Substitutions in a nanobody against a bacterial EthD domain-containing protein

The target is a bacterial EthD domain-containing protein: MIKVSVMYPNNPGARFDHDYYRDKHMPLVKARLGDACKYYTIDKGLAGGAPGAPATYVGMCHIFCDTVEAFAAGMGQHGKEILADIPNYTDQQPVIQISEVVVGH

The starting nanobody is: QWQLVESGGGLVQAGGSLRLSCTASGFTSGPYLEGWYRQTAGNEREWVAFILNERHLYYADSVKGRFTISRDNAKNTVYLQMNSLKPEDTAVYYCATFGMDRGRLVFYWGQGTPVTVSS

All the structures and binding effects described here are predicted by computation, and none is measured.

1. We begin with F50R, in CDR2, numbering each chain sequentially. Predicted affinity falls sharply. In the starting design, our baseline, Phe50 rests against Val68 and Ala72 on a target helix. The arginine variant cannot be placed reliably, but a charged group is probably a poor match for these small nonpolar side chains. We keep Phe50.

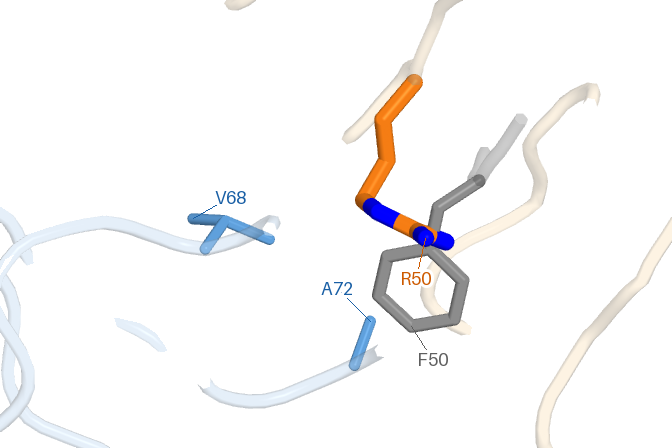
F50R beside target Val68 and Ala72, with the old side chain in gray, the new one in orange and the target's residues in blue. The close-ups each come from a single predicted structure, whose polar contacts are dashed; the text follows the consensus of the predictions, so the two can differ.

2. Next come R104Y/F107V, both in CDR3, and the design ranks worse. In the baseline, Arg104 touches the target's Pro87 and sits near the like charge of its Arg15, while Phe107 covers target Met75, Gly79 and Lys80. Any relief from charge repulsion seems outweighed, though without a dependable model we cannot say which substitution is responsible. Neither is kept.

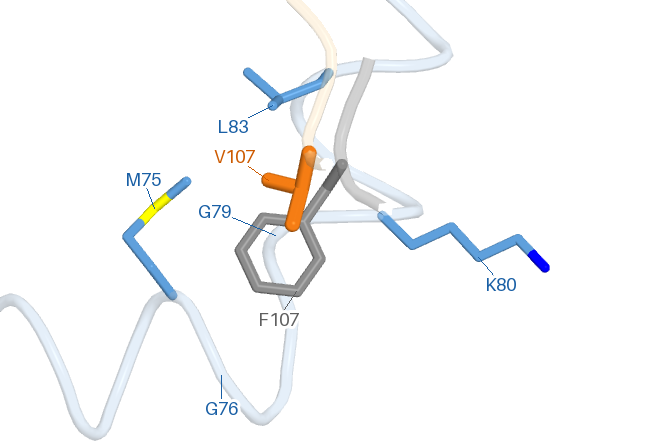
F107V with target Met75, Gly76, Gly79, Lys80 and Leu83.

3. With M100Q/F107A, again in CDR3, predicted binding is essentially unchanged. Gln100 touches target Gln93 as methionine does, and its amide adds a hydrogen bond there. Ala107 reaches only target Lys80, while the binder's Leu52 picks up target Val68. Either the ring at 107 is dispensable or the gains offset its loss. The baseline stands.

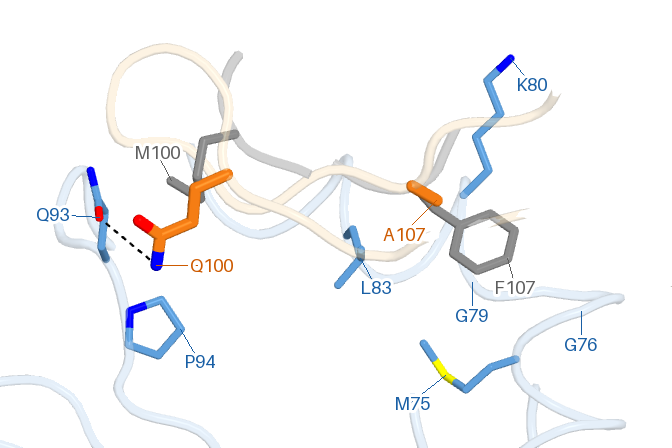
M100Q/F107A with target residues including Met75, Lys80 and Gln93.

4. This step pairs a CDR2 and a CDR3 substitution, Y59R/F98V. Predicted affinity is lower. Tyr59 only grazes target Glu69, whereas Phe98 lies against target Met75 and Leu83. A short valine may leave that hydrophobic patch poorly covered, but the variant's placement is uncertain and the new arginine could also contribute. We drop both.

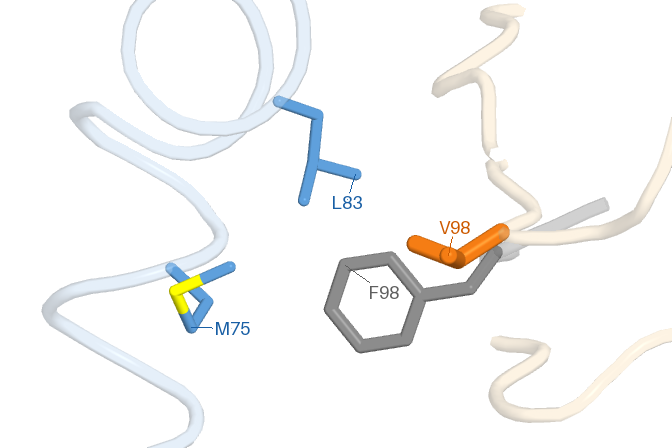
F98V beside target Met75 and Leu83.

5. Now we try F107Y alone, and it ranks about level with the baseline. The tyrosine still meets target Gly79 and Lys80, and trades target Met75 for Leu83. This position appears to accommodate a hydroxyl group without profiting from it, so Phe107 stays.

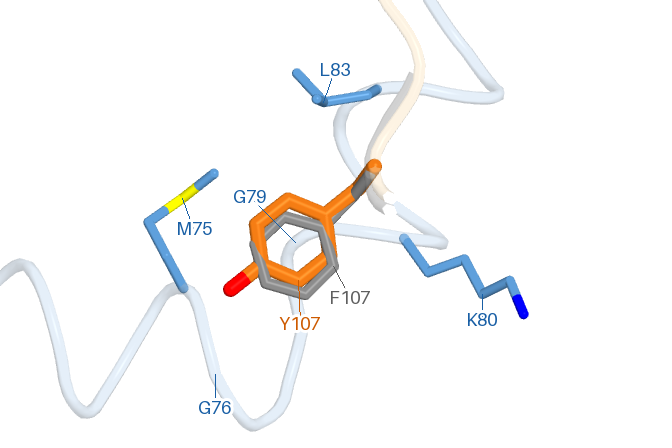
F107Y with target Met75, Gly76, Gly79, Lys80 and Leu83.

6. L57I/M100Q leaves predicted affinity about where it was. Position 57, in CDR2, has no lasting target contact with either side chain. Gln100 hydrogen-bonds to target Gln93 and to the backbone of target Pro94, while packing elsewhere shows both gains and losses. Extra hydrogen bonds need not help, perhaps because polar groups must give up water to form them. Neither substitution carries forward.

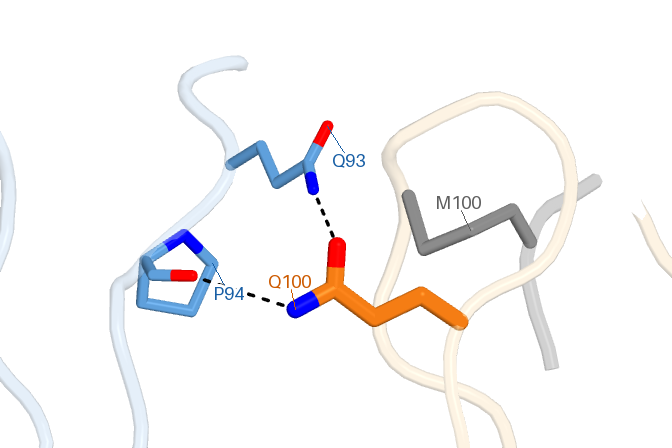
M100Q beside target Gln93 and Pro94.

7. We turn to L52Y/R104I, and predicted binding is reduced. The baseline's Leu52, in CDR2, makes a nonpolar contact with target Ile98, and Arg104 leans on target Pro87. Tyrosine may be too bulky, or the arginine may be missed. No trustworthy structure separates these possibilities, and we retain the baseline.

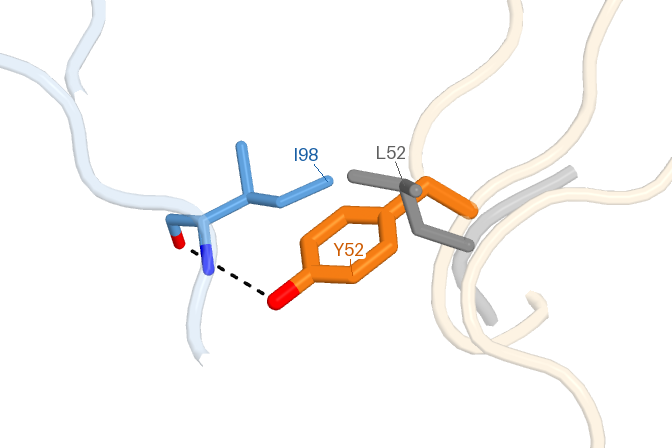
L52Y beside target Ile98.

8. P31G, in CDR1, makes no appreciable difference to predicted binding. Neither residue holds a steady contact with the target, although the binder's nearby Leu33 gains one with target Phe71. Glycine allows the backbone more freedom than proline, to no evident benefit here. Pro31 remains.

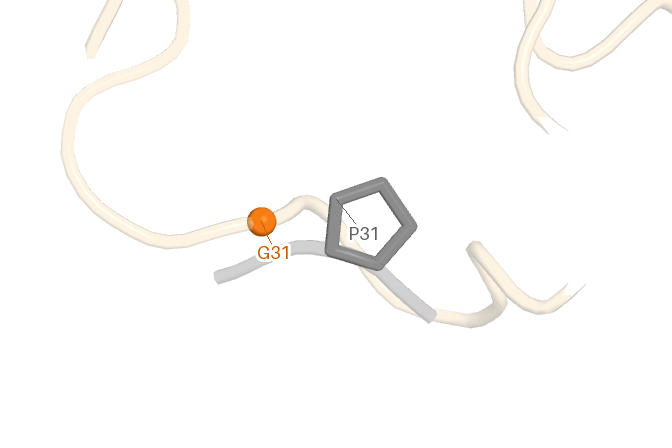
P31G, with no target residue close enough to be drawn.

9. The next pair is Y32L/V106A, in CDR1 and CDR3. Predicted affinity rises. Tyr32 only brushes target Gln93, but Leu32 settles against Ile96 and Ile98 on a target strand, a natural match of branched nonpolar side chains. Position 106 hardly reaches target Leu83 before or after. Among other shifts, the binder's Leu33 moves from target Ile98 to Phe71, and its Glu44 meets target Gln77. The contacts point to Leu32, though this step does not isolate it. Both substitutions enter the baseline.

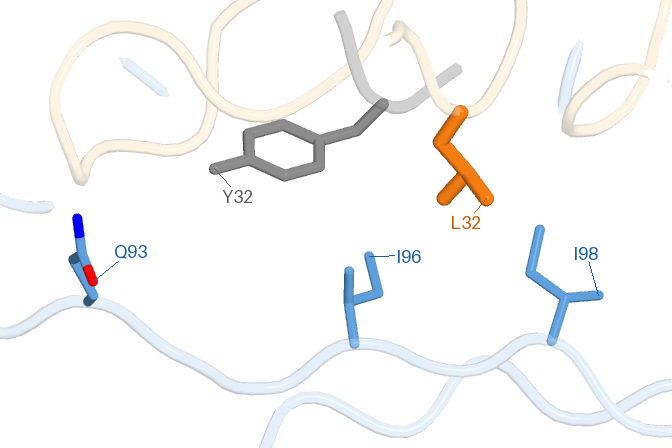
Y32L with target Gln93, Ile96 and Ile98.

10. On that background we make E54G, in CDR2, and the design ranks better. Neither glutamate nor glycine has a stable contact with the target, so the contacts do not explain the gain. Removing a charge or freeing the loop's backbone might matter, but that is conjecture. Gly54 carries forward.

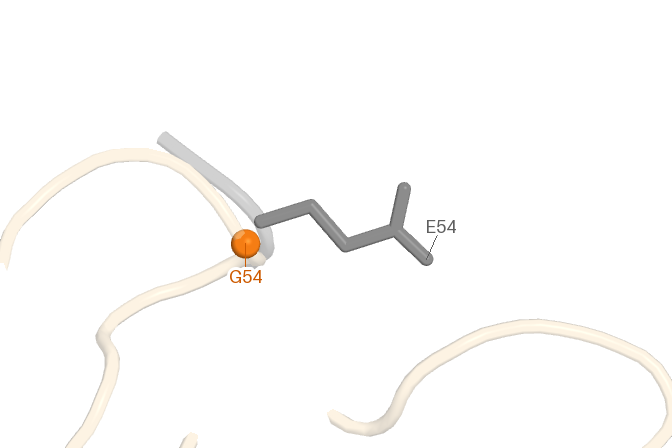
E54G, with no target residue near enough to show.

11. With L52Y/F107P, predicted affinity is far lower. In the current baseline, Leu52 touches target Val68, and Phe107 lies along target Met75, Gly76 and Gly79. The variant has no reliable bound structure. Proline removes the aromatic ring and restricts the backbone, which could distort CDR3, but Tyr52 also features in the loss at step 7, so either substitution may be at fault. We keep neither.

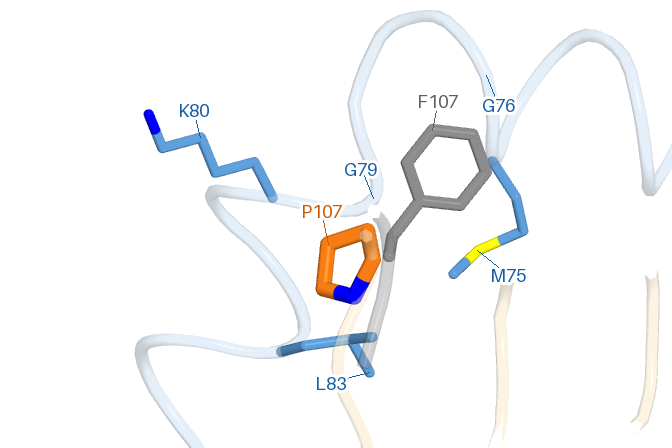
F107P with target Met75, Gly76, Gly79, Lys80 and Leu83.

12. Next is N53S/M100I, and predicted binding is improved. Position 53, in CDR2, makes no steady target contact in either form. Ile100 retains methionine's contacts with target Gln93 and Pro94, and the binder's Leu105 now reaches target Val6. The less flexible isoleucine might help seat CDR3, although an indirect effect of Ser53 is also possible. The pair joins the baseline.

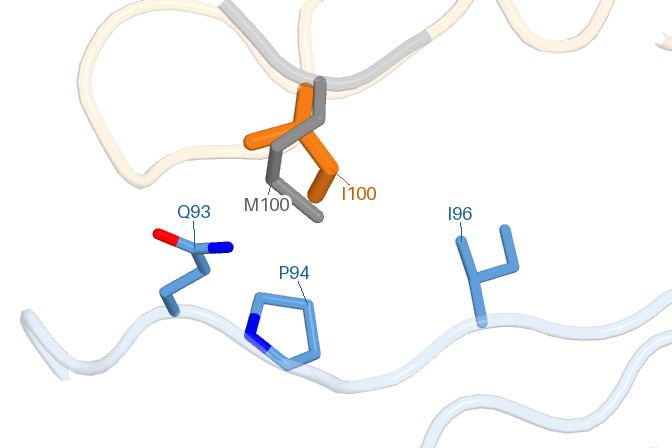
M100I with target Gln93, Pro94 and Ile96.

13. I100R/G103P, both in CDR3, ranks far worse. In the baseline, Gly103 forms a backbone-to-backbone hydrogen bond with target Gln93. Proline, which has no amide hydrogen, loses that bond and merely skims target Asp91. Arg100 makes a backbone hydrogen bond to target Gln93 but gives up isoleucine's packing, and Leu105 loses target Val6. The loop's fit probably suffers, though we cannot divide the blame. Both substitutions are discarded.

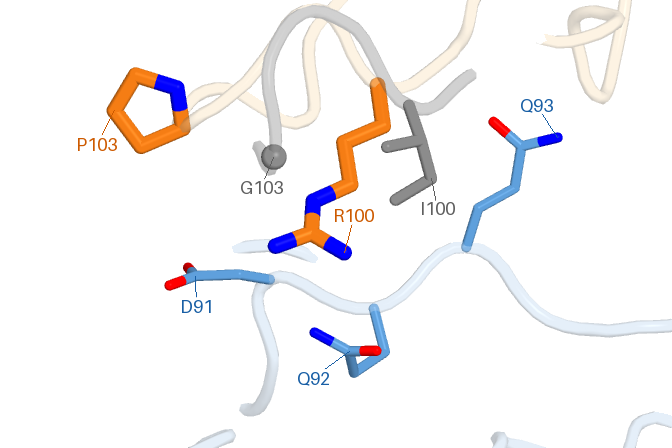
I100R/G103P near target Asp91, Gln92 and Gln93, with the old binder laid onto the new pose.

14. Back in CDR2, H56T leaves predicted binding effectively unchanged. Neither side chain engages the target consistently, which fits this indifference. The framework's Tyr37 loses its packing against target Ala72 at no apparent cost. His56 stays.

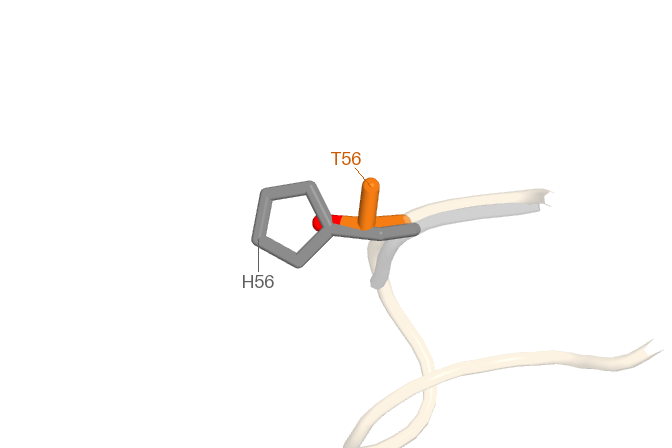
H56T, with no target residue within drawing range.

15. We now combine CDR1 and CDR3 substitutions in L33F/F107T. Predicted affinity falls steeply. Where Leu33 touches only target Phe71, Phe33 also reaches target Val68, Ala72 and Ile98. Thr107 leaves target Met75 for Lys80 and Leu83. Meanwhile, the binder's Phe98 loses target Phe71 and Ile96, so the larger ring at 33 may win its contacts by displacing a neighbor. The threonine could share responsibility, and the baseline is retained.

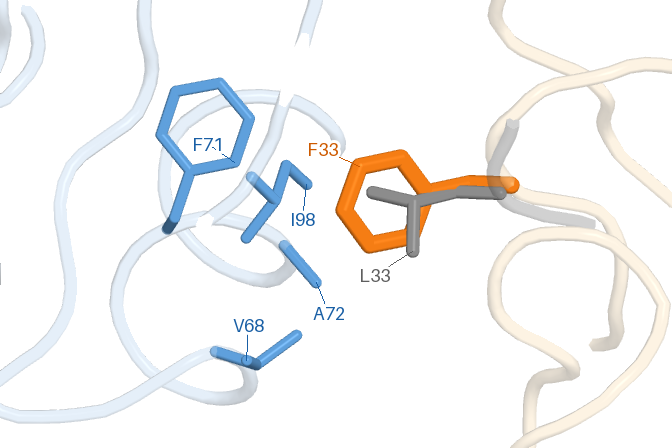
L33F with target Val68, Phe71, Ala72 and Ile98.

16. L32Y restores the starting residue in CDR1, and the design ranks worse. Tyrosine keeps target Ile96 but not Ile98. The binder's Phe98 also loses target Ile96, and its Leu105 loses target Val6. Because Ala106 remains in place, this step isolates position 32 and supports the inference that leucine fits the strand better than tyrosine does. We keep Leu32.

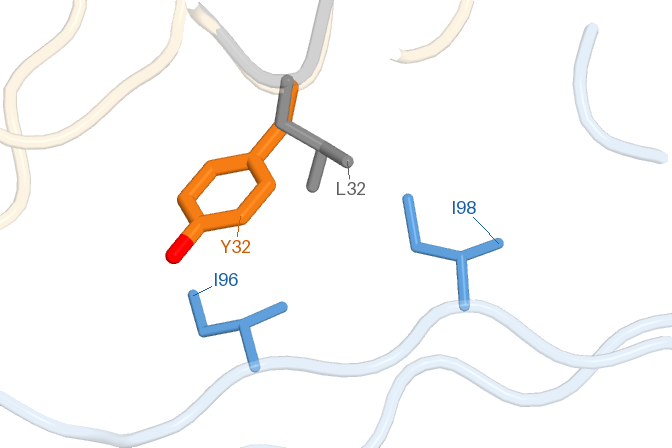
L32Y beside target Ile96 and Ile98.

The best design overall is the baseline from step 12, which carries Y32L/N53S/E54G/M100I/V106A. It ranks far better than the start, and its interface is predicted with confidence.

Its sequence is: QWQLVESGGGLVQAGGSLRLSCTASGFTSGPLLEGWYRQTAGNEREWVAFILSGRHLYYADSVKGRFTISRDNAKNTVYLQMNSLKPEDTAVYYCATFGIDRGRLAFYWGQGTPVTVSS

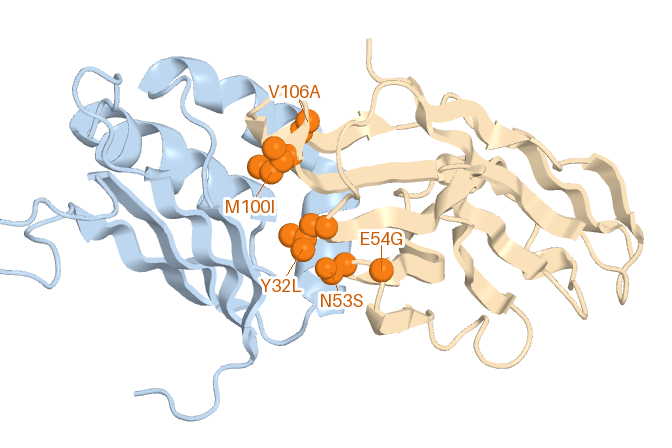
The whole final complex, with the target in pale blue, the binder in pale orange and the side chains that differ from the start as orange spheres.

So what does this target want from a binder? Along the target's helical surface from Val68 to Gln77, the predictions favor a largely aromatic face, supplied by the binder's Tyr37, Trp47, Phe50, Leu52, Tyr58 and Trp109. Tyr37 adds a hydrogen bond to the backbone of target Ala72, while binder Glu44 and Arg45 hydrogen-bond with target Gln77. Of these positions, only 50 is tested alone, and arginine there is strongly disfavored.

Around target Phe71, Ile96 and Ile98, the predictions favor a nonpolar cluster of binder Leu32, Leu33 and Phe98, with the clearest evidence for leucine at 32. In CDR3, the favored design has isoleucine at 100, glycine at 103 for backbone pairing with target Gln93, arginine at 104 for a salt bridge to target Asp91, and leucine at 105 against a hydrophobic patch that includes target Val6 and Ile86. Binder position 107 accepts phenylalanine or tyrosine, and alanine alongside Gln100. Glycine at 54 is favored without any steady contact.

The predictions counsel against larger aromatics at binder positions 33 and 52, proline at 103 or 107, valine at 98 and replacing Arg104, although all of these warnings come from paired substitutions. Throughout, they appear to favor side chains that fit together with their neighbors over those that simply add contacts.